Student: The target is a DUF7660 domain-containing protein from Acinetobacter.

Target sequence: MNKLNETVEKINTKEDFLEFTQILIEDFSLNKWENNNLADYLEGINSWVDDMDGYFENMKDFDALEKIKKNQLDWKILAKILLAATMYE

Starting minibinder sequence: SMTIAEALRNVLQQIRKSKDFELAQRQAVFSARLYGYSAEELKGAKNLDELEKAMEKLWRRVAAEEQ

Here is the predicted structure of the unmutated complex.
């Protein structure tokens, strides 16, 4: 989990995102996810996206907040959604 | 930039301001899991007061470890 956390914060490019998702795929094989089937994972995405504004505000991630206010995503925000969806219930 | 203890302190402060126990609990549980800590006491909380106490305990532990 710490490897994913550290990697997600460094994402800026498509190539960074692809590297992150390779690590995420490997993580599913090595560790137990709370949301370990497609339906639960998709629900995790939905619930996290619903709640994430408050999270980013709480963590003072003003870059993410600004983009979300503009109805925009970037590679880092997308990766954070995918990471949270593994465990957000 | 932000340490784990600082992140958890922000979660604790959010719990103190919250009027929505279920959302606060989900966010607290998520934060513990994200950083590799047990979420069991947070999940077991039945209200905002219990959630705050559990989160303060976790934050103090992590802050001590970072010293």
């Amino acid at each position: 989990m710490n490897k994913l956390n550290e990697t997600v914060e460094k994402i800026n490019t498509k190539e960074d995102f692809l590297e992150f998702t390779q690590i995420l795929i490997e993580d599913f094989s090595l560790n137990k996810w709370e949301n370990n089937n497609l339906a639960d994972y998709l629900e995790g995405i939905n619930s996290w996206v619903d709640d994430m504004d408050g999270y980013f505000e709480n963590m003072k991630d003003f870059d993410a907040l600004e983009k979300i206010k503009k109805n925009q995503l970037d590679w880092k925000i997308l990766a954070k959604i995918l990471l949270a969806a593994t465990m957000y219930e | 930039s932000m340490t784990i203890a600082e992140a958890l302190r922000n979660v604790l402060q959010q719990i103190r301001k919250s009027k929505d126990f279920e959302l606060a609990q989900r966010q607290a549980v998520f934060s513990a899991r994200l950083y590799g800590y047990s979420a069991e006491e947070l999940k077991g909380a039945k209200n905002l007061d219990e959630l705050e106490k559990a989160m303060e305990k976790l934050w103090r532990r992590v802050a001590a470890e970072e010293q």

None of these binders has been made or tested; their structures and binding effects are all predictions.

What happens to binding when the binder carries R33→L?

Tutor: Binding probably deteriorates. R33, on the binder's second helix, forms salt bridges with target E34 and E89 and a hydrogen bond to the backbone of target M87. Leucine keeps arginine's packing against E34 and M87 but cannot make those polar links, which likely explains the loss. Binder L34 also loses its backbone hydrogen bond to target N5. The starting design remains our template, the best so far and the base for the next change.

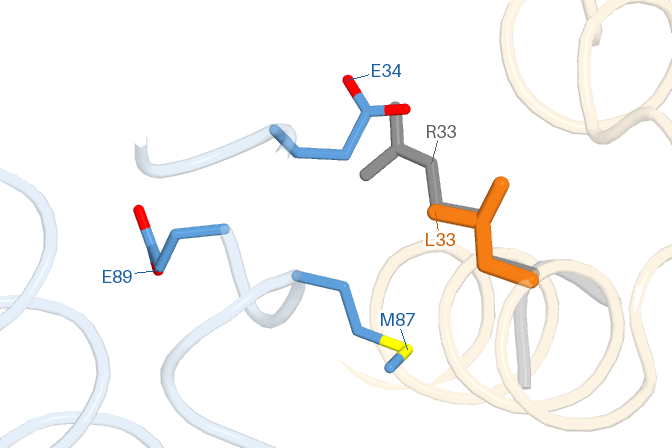
R33→L, with the old side chain in gray, the new one in orange, and target E34, M87 and E89 in blue. Here and below, any dashes link polar atoms that lie close in one sampled model; the discussion ignores those that don't recur across predictions.

Student: Would swapping the template for the S31→A variant improve our binder?

Tutor: No, it is predicted to be a lateral move. Serine, on helix 2, only grazes target Y55 and M59, and alanine just brushes Y55. Binder Q27 gains packing against Y55 with no evident benefit, so S31 stays.

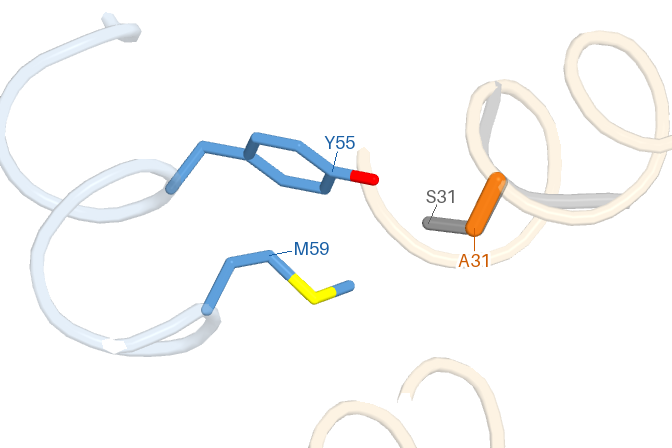
S31→A beside target Y55 and M59.

Student: In which direction does Q27→W shift affinity?

Tutor: Neither; predicted affinity is about unchanged. Glutamine, on helix 2, hydrogen-bonds to target Y88. Tryptophan instead lies against target G54, Y55, N58 and Y88, and binder S31 gains a hydrogen bond to Y55. Meanwhile, binder A7 loses its packing on target M59, and binder N10 its hydrogen bond to the N58 backbone. The gains and losses may cancel, and the change is not kept.

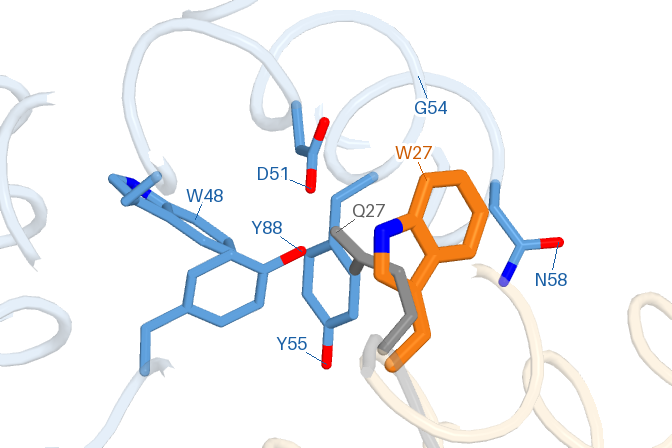
Q27→W among target G54, Y55, N58 and Y88.

Student: How does Q27→F change affinity for the target?

Tutor: It is predicted to raise it. Phenylalanine gives up the hydrogen bond to target Y88 and rests on D51, G54 and Y55 of a target helix. Glycine has no side chain, so G54 plausibly leaves room for a flat ring. Binder R26 now hydrogen-bonds to Y88, and binder S31 to Y55. The binder's A7 and N10 lose the same contacts as with tryptophan, so the advantage may lie in reaching D51 and in the new R26 bond. This variant becomes the template.

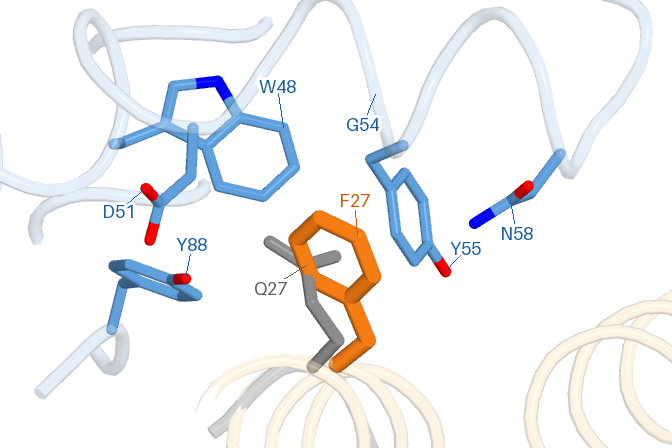
Q27→F with target D51, G54, Y55 and Y88.

Student: How would you characterise the effect of A7→S on binding?

Tutor: Neutral: modelled binding is essentially unaltered. Alanine and serine at this helix 1 position both only skim target M59, so the added hydroxyl seems to have little to do. Elsewhere, binder Y35 comes against target N5, while binder L34 loses its packing on target M87. The template keeps A7.

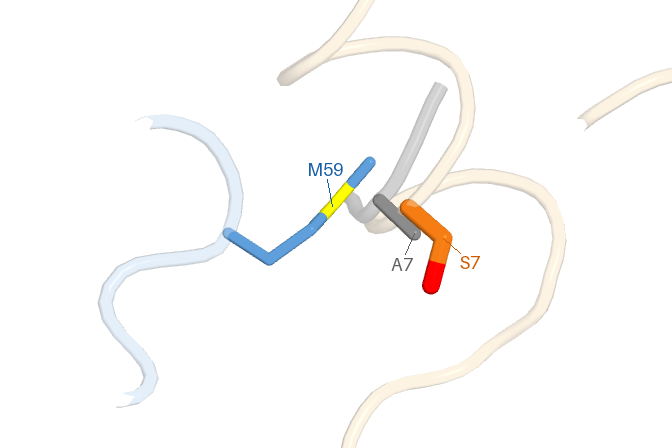
A7→S near target M59.

Student: Compared with the template, does the F27→I variant bind better?

Tutor: No, predicted binding declines sharply. Isoleucine touches target Y88 but abandons the ring's contacts with target D51, G54 and Y55. The hydrogen bonds from binder R26 to Y88 and binder S31 to Y55 also go. New packing, of binder M2 and A7 on target M59 and of R26 on target E89, does not compensate. A side chain that branches near the backbone probably cannot cover this surface as the ring does, and F27 stays.

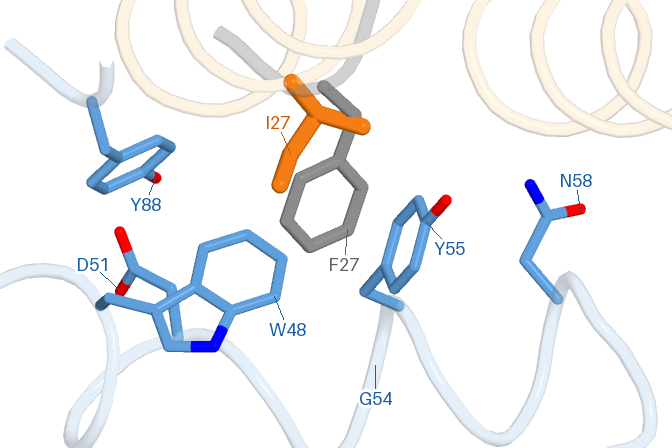
F27→I with target D51, G54, Y55 and Y88.

Student: What happens when the binder carries F27→L?

Tutor: Binding is expected to deteriorate. Leucine reaches target G54 and Y88 but misses D51 and Y55, and binder R26 and S31 again lose those hydrogen bonds. Binder A7 and N10 recover their earlier contacts, and binder L34 meets target Y55, yet that is not enough. Being hydrophobic seems insufficient at this position, and the template keeps its phenylalanine.

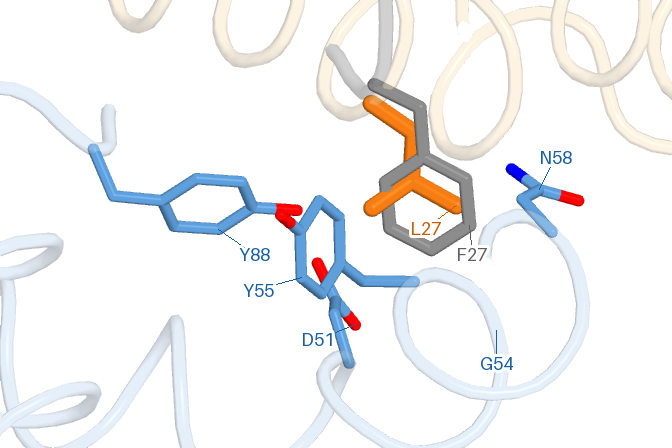
F27→L beside target D51, G54, Y55 and Y88.

Student: Would the L34→Y variant be an improvement on the template?

Tutor: Yes, a predicted improvement. On helix 2, tyrosine sits against target N5, L83 and M87, just as leucine does, so the contacts alone do not explain the gain. A broader ring may simply fill this partly polar, partly hydrophobic patch better. Y34 joins F27 in the template.

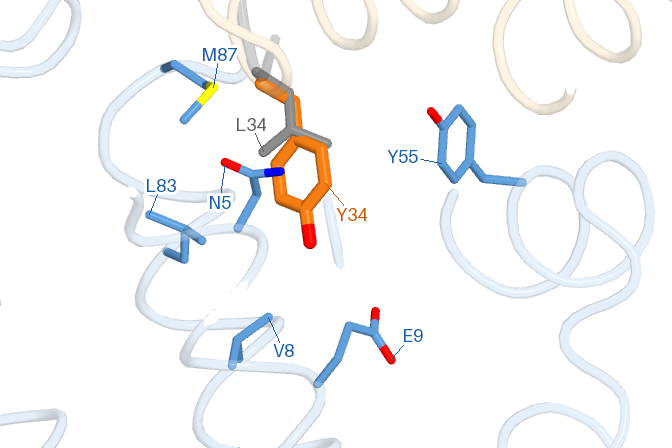
L34→Y with target N5, L83 and M87.

Student: Which way does K17→R move affinity?

Tutor: Neither way; affinity is expected to hold level. Lysine, on helix 1, has no lasting contact with the target, whereas arginine forms a hydrogen bond to target N58. Such a bond may gain little once it competes with water and restrains a long, flexible side chain. K17 stays.

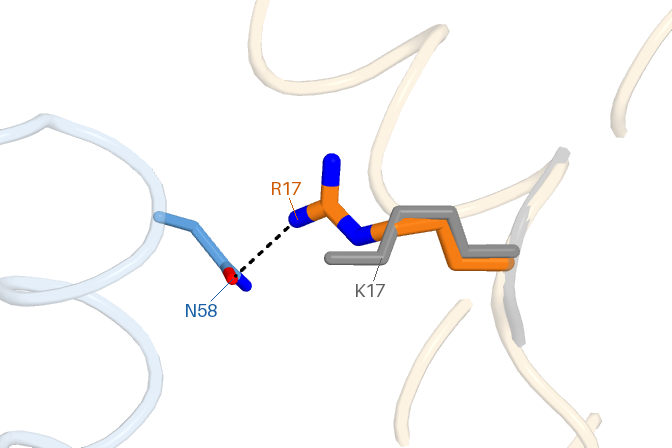
K17→R near target N58.

Student: How does going back with F27→Q change affinity, now that Y34 is present?

Tutor: It lowers the predicted affinity. In this template the ring contacts target D51, G54, Y55 and Y88. Glutamine touches Y55 and restores its hydrogen bond to Y88, but leaves D51 and G54. Binder M2, A7 and N10 regain contacts with target M59 or N58, while binder V11 comes away from M59. The ring's coverage again appears to be worth more than glutamine's hydrogen bond, so F27 remains.

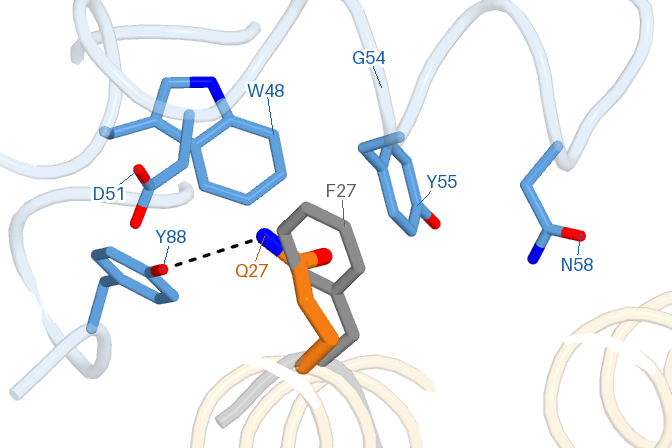
F27→Q among target D51, G54, Y55 and Y88.

Student: What sort of effect does K46→R have on binding?

Tutor: A neutral one, according to the prediction. Position 46 lies in a binder loop, where neither lysine nor arginine makes a stable contact with the target. The positive charge is also preserved, so the target presumably sees little difference. The template is unchanged.

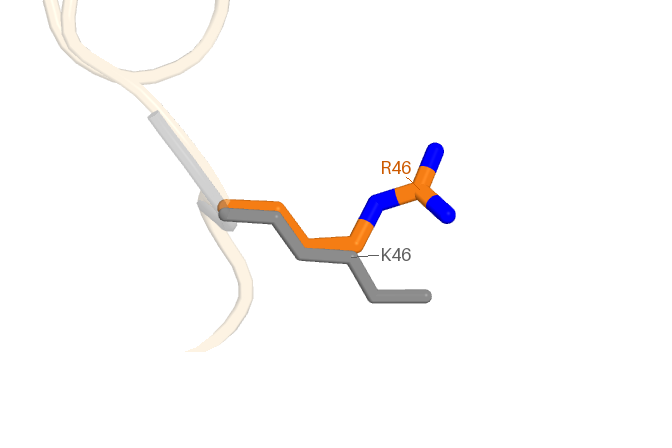
K46→R, with no target residue close enough to be drawn.

Student: Does the Q14→A variant bind better than the template?

Tutor: Yes, computed binding improves. Both residues, on helix 1, lean against target N58, and no other contact changes, so the cause is not evident. Alanine favours helices and has no flexible side chain to immobilise on binding, and either property could help. The template now carries A14, F27 and Y34.

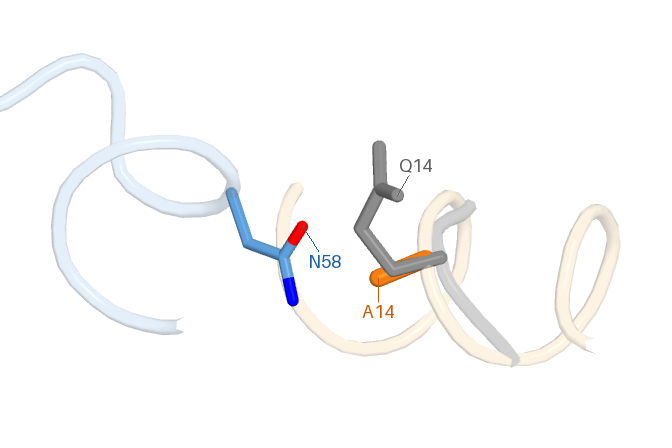
Q14→A beside target N58.

Student: What happens to binding with the reversal Y34→L?

Tutor: It is predicted to weaken. Leucine keeps the packing on target N5 and L83 and adds a backbone hydrogen bond to N5, but it no longer rests on target M87. Binder V11 also loses its packing on target M59. Since leucine trails tyrosine in the earlier comparison too, where it does reach M87, overall fit probably matters more than that single contact. Y34 stays.

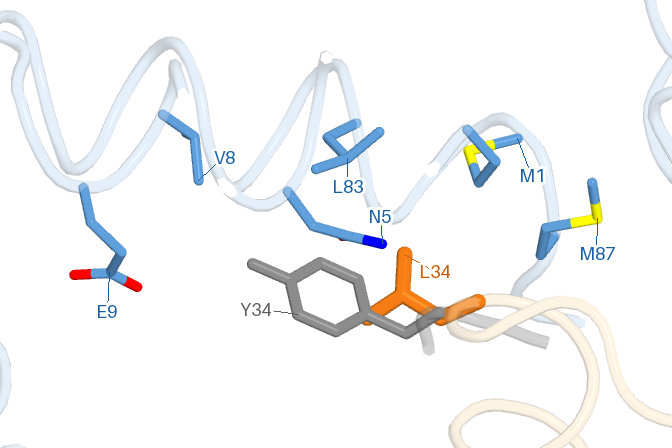
Y34→L with target N5, L83 and M87.

Student: Would replacing the template with the Y34→W variant help?

Tutor: No, the prediction is a sideways step. Tryptophan retains tyrosine's contacts with target N5, L83 and M87 and extends to target V8, K80 and A84. The site seems to accept either large aromatic residue, and touching more of the target brings no automatic reward. We keep tyrosine.

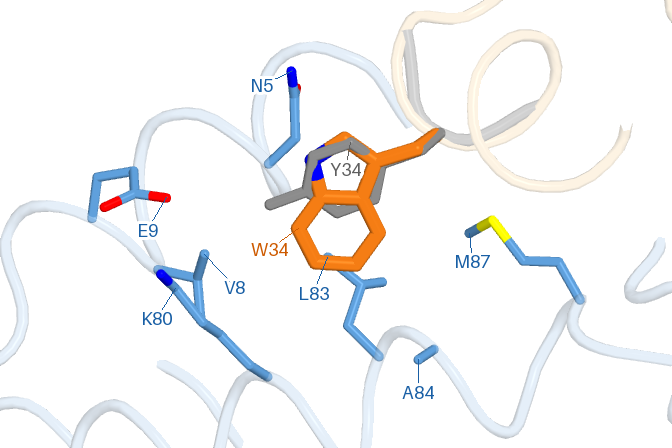
Y34→W among target N5, V8, K80, L83, A84 and M87.

Student: In which direction does R26→M shift affinity?

Tutor: Downward; predicted affinity drops a long way. In the template, R26 on helix 2 forms a salt bridge with target D51, and it both hydrogen-bonds to and lies against target Y88. Methionine preserves only the packing. Other binder residues suffer too: F30 parts from Y88, and R33 loses its packing on target E34 and its bond to the backbone of target M87. Binder Y34 gains packing and a hydrogen bond with target E9, which is far from enough. Arginine's charged tip may hold this whole stretch of helix in position, and it stays.

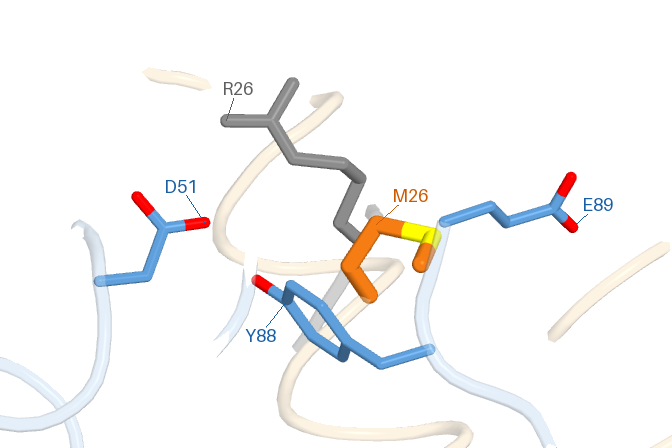
R26→M with target D51, Y88 and E89.

Student: What does R33→F do to affinity?

Tutor: It is expected to lower it. Phenylalanine settles against target L83 and M87, but forfeits the salt bridges to target E34 and E89 and the hydrogen bond to the M87 backbone. Binder Y34 trades its packing on M87 for a hydrogen bond to target E9, and binder K43 pairs with E34 without making up the loss. As leucine also falls short here, the site probably needs arginine's charge and hydrogen bonding more than hydrophobic bulk. R33 is retained.

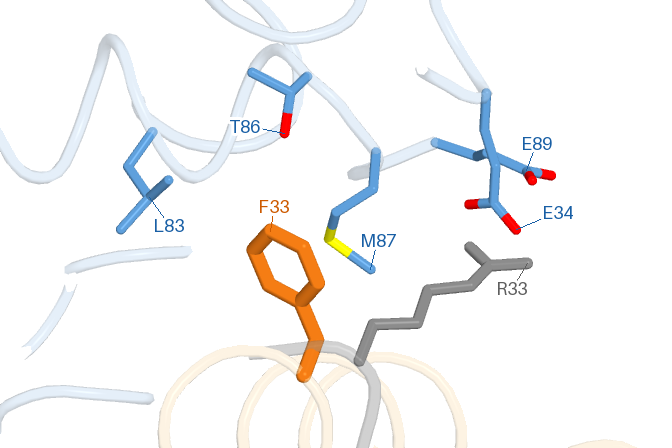
R33→F beside target E34, L83, M87 and E89.

Student: How would you describe the effect of V11→N?

Tutor: Neutral, with predicted binding much the same. Valine, on helix 1, sits against target M59, while the more polar asparagine only brushes M59 and target Y55. Binder R26 also loses its hydrogen bond to target Y88. That this is tolerated suggests the salt bridge to target D51 may be the more important of R26's polar links. The template keeps V11.

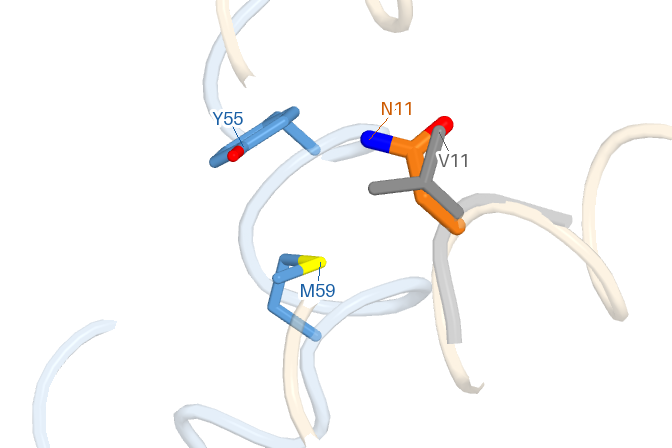
V11→N near target Y55 and M59.

Student: With A14 and Y34 in the template, does F27→I improve binding?

Tutor: No, modelled binding declines. Isoleucine contacts target Y55 and Y88 this time, but still misses D51 and G54. Binder S31 loses its hydrogen bond to Y55, and binder M2 and A7 replace N10 and V11 against target M59. The penalty is less severe than in the earlier template, but the ring still seems the better shape, and F27 stays.

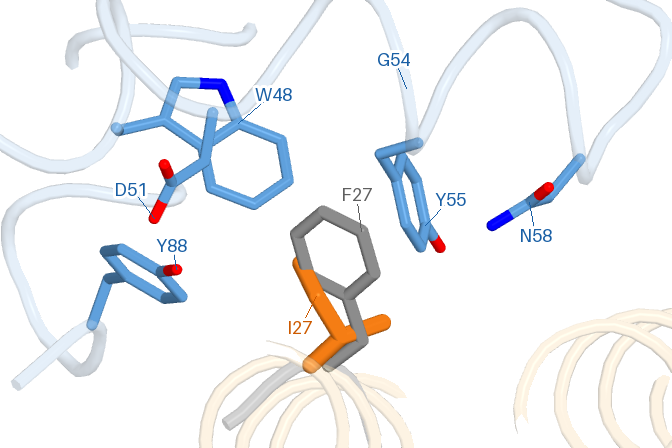
F27→I among target D51, G54, Y55 and Y88.

Student: Which design comes out best overall?

Tutor: The one carrying Q14→A, Q27→F and L34→Y. It is predicted to bind far better than the starting design, and its interface is modelled with confidence.

Its sequence is: SMTIAEALRNVLQAIRKSKDFELAQRFAVFSARYYGYSAEELKGAKNLDELEKAMEKLWRRVAAEEQ

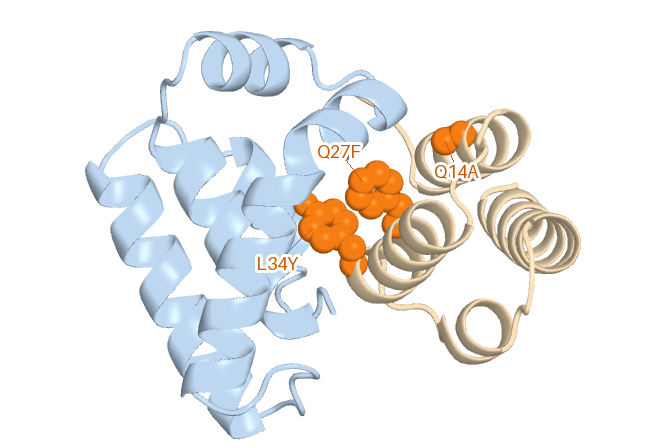
The whole final complex, with the target in pale blue, the binder in pale orange, and the side chains from Q14→A, Q27→F and L34→Y as orange spheres.

Student: So what does this target want from a binder?

Tutor: The predictions favour a helix that presents aromatic rings alongside arginines. On binder helix 2, R26 pairs with target D51, and R33 with target E34 and E89. Binder position 27 does best with phenylalanine, covering target D51, G54, Y55 and Y88. Position 34 prefers a large aromatic, tyrosine or tryptophan, against target N5, L83 and M87. Between them, binder F30 nestles among target W48, Y55, A84, M87 and Y88. It looks central, although no variant tests it.

Helix 1 lies along target N58 and M59, and there the predictions favour alanine over glutamine at binder position 14. The changes tried at binder positions 7, 11, 17, 31 and 46 make little difference.

They argue against replacing either key arginine with a hydrophobic residue, especially R26, and against isoleucine, leucine or glutamine at 27 and leucine at 34. Nor do they reward size for its own sake: tryptophan only matches glutamine at 27 and tyrosine at 34. What they favour is a ring that fits each patch, with the salt bridges beside it left intact.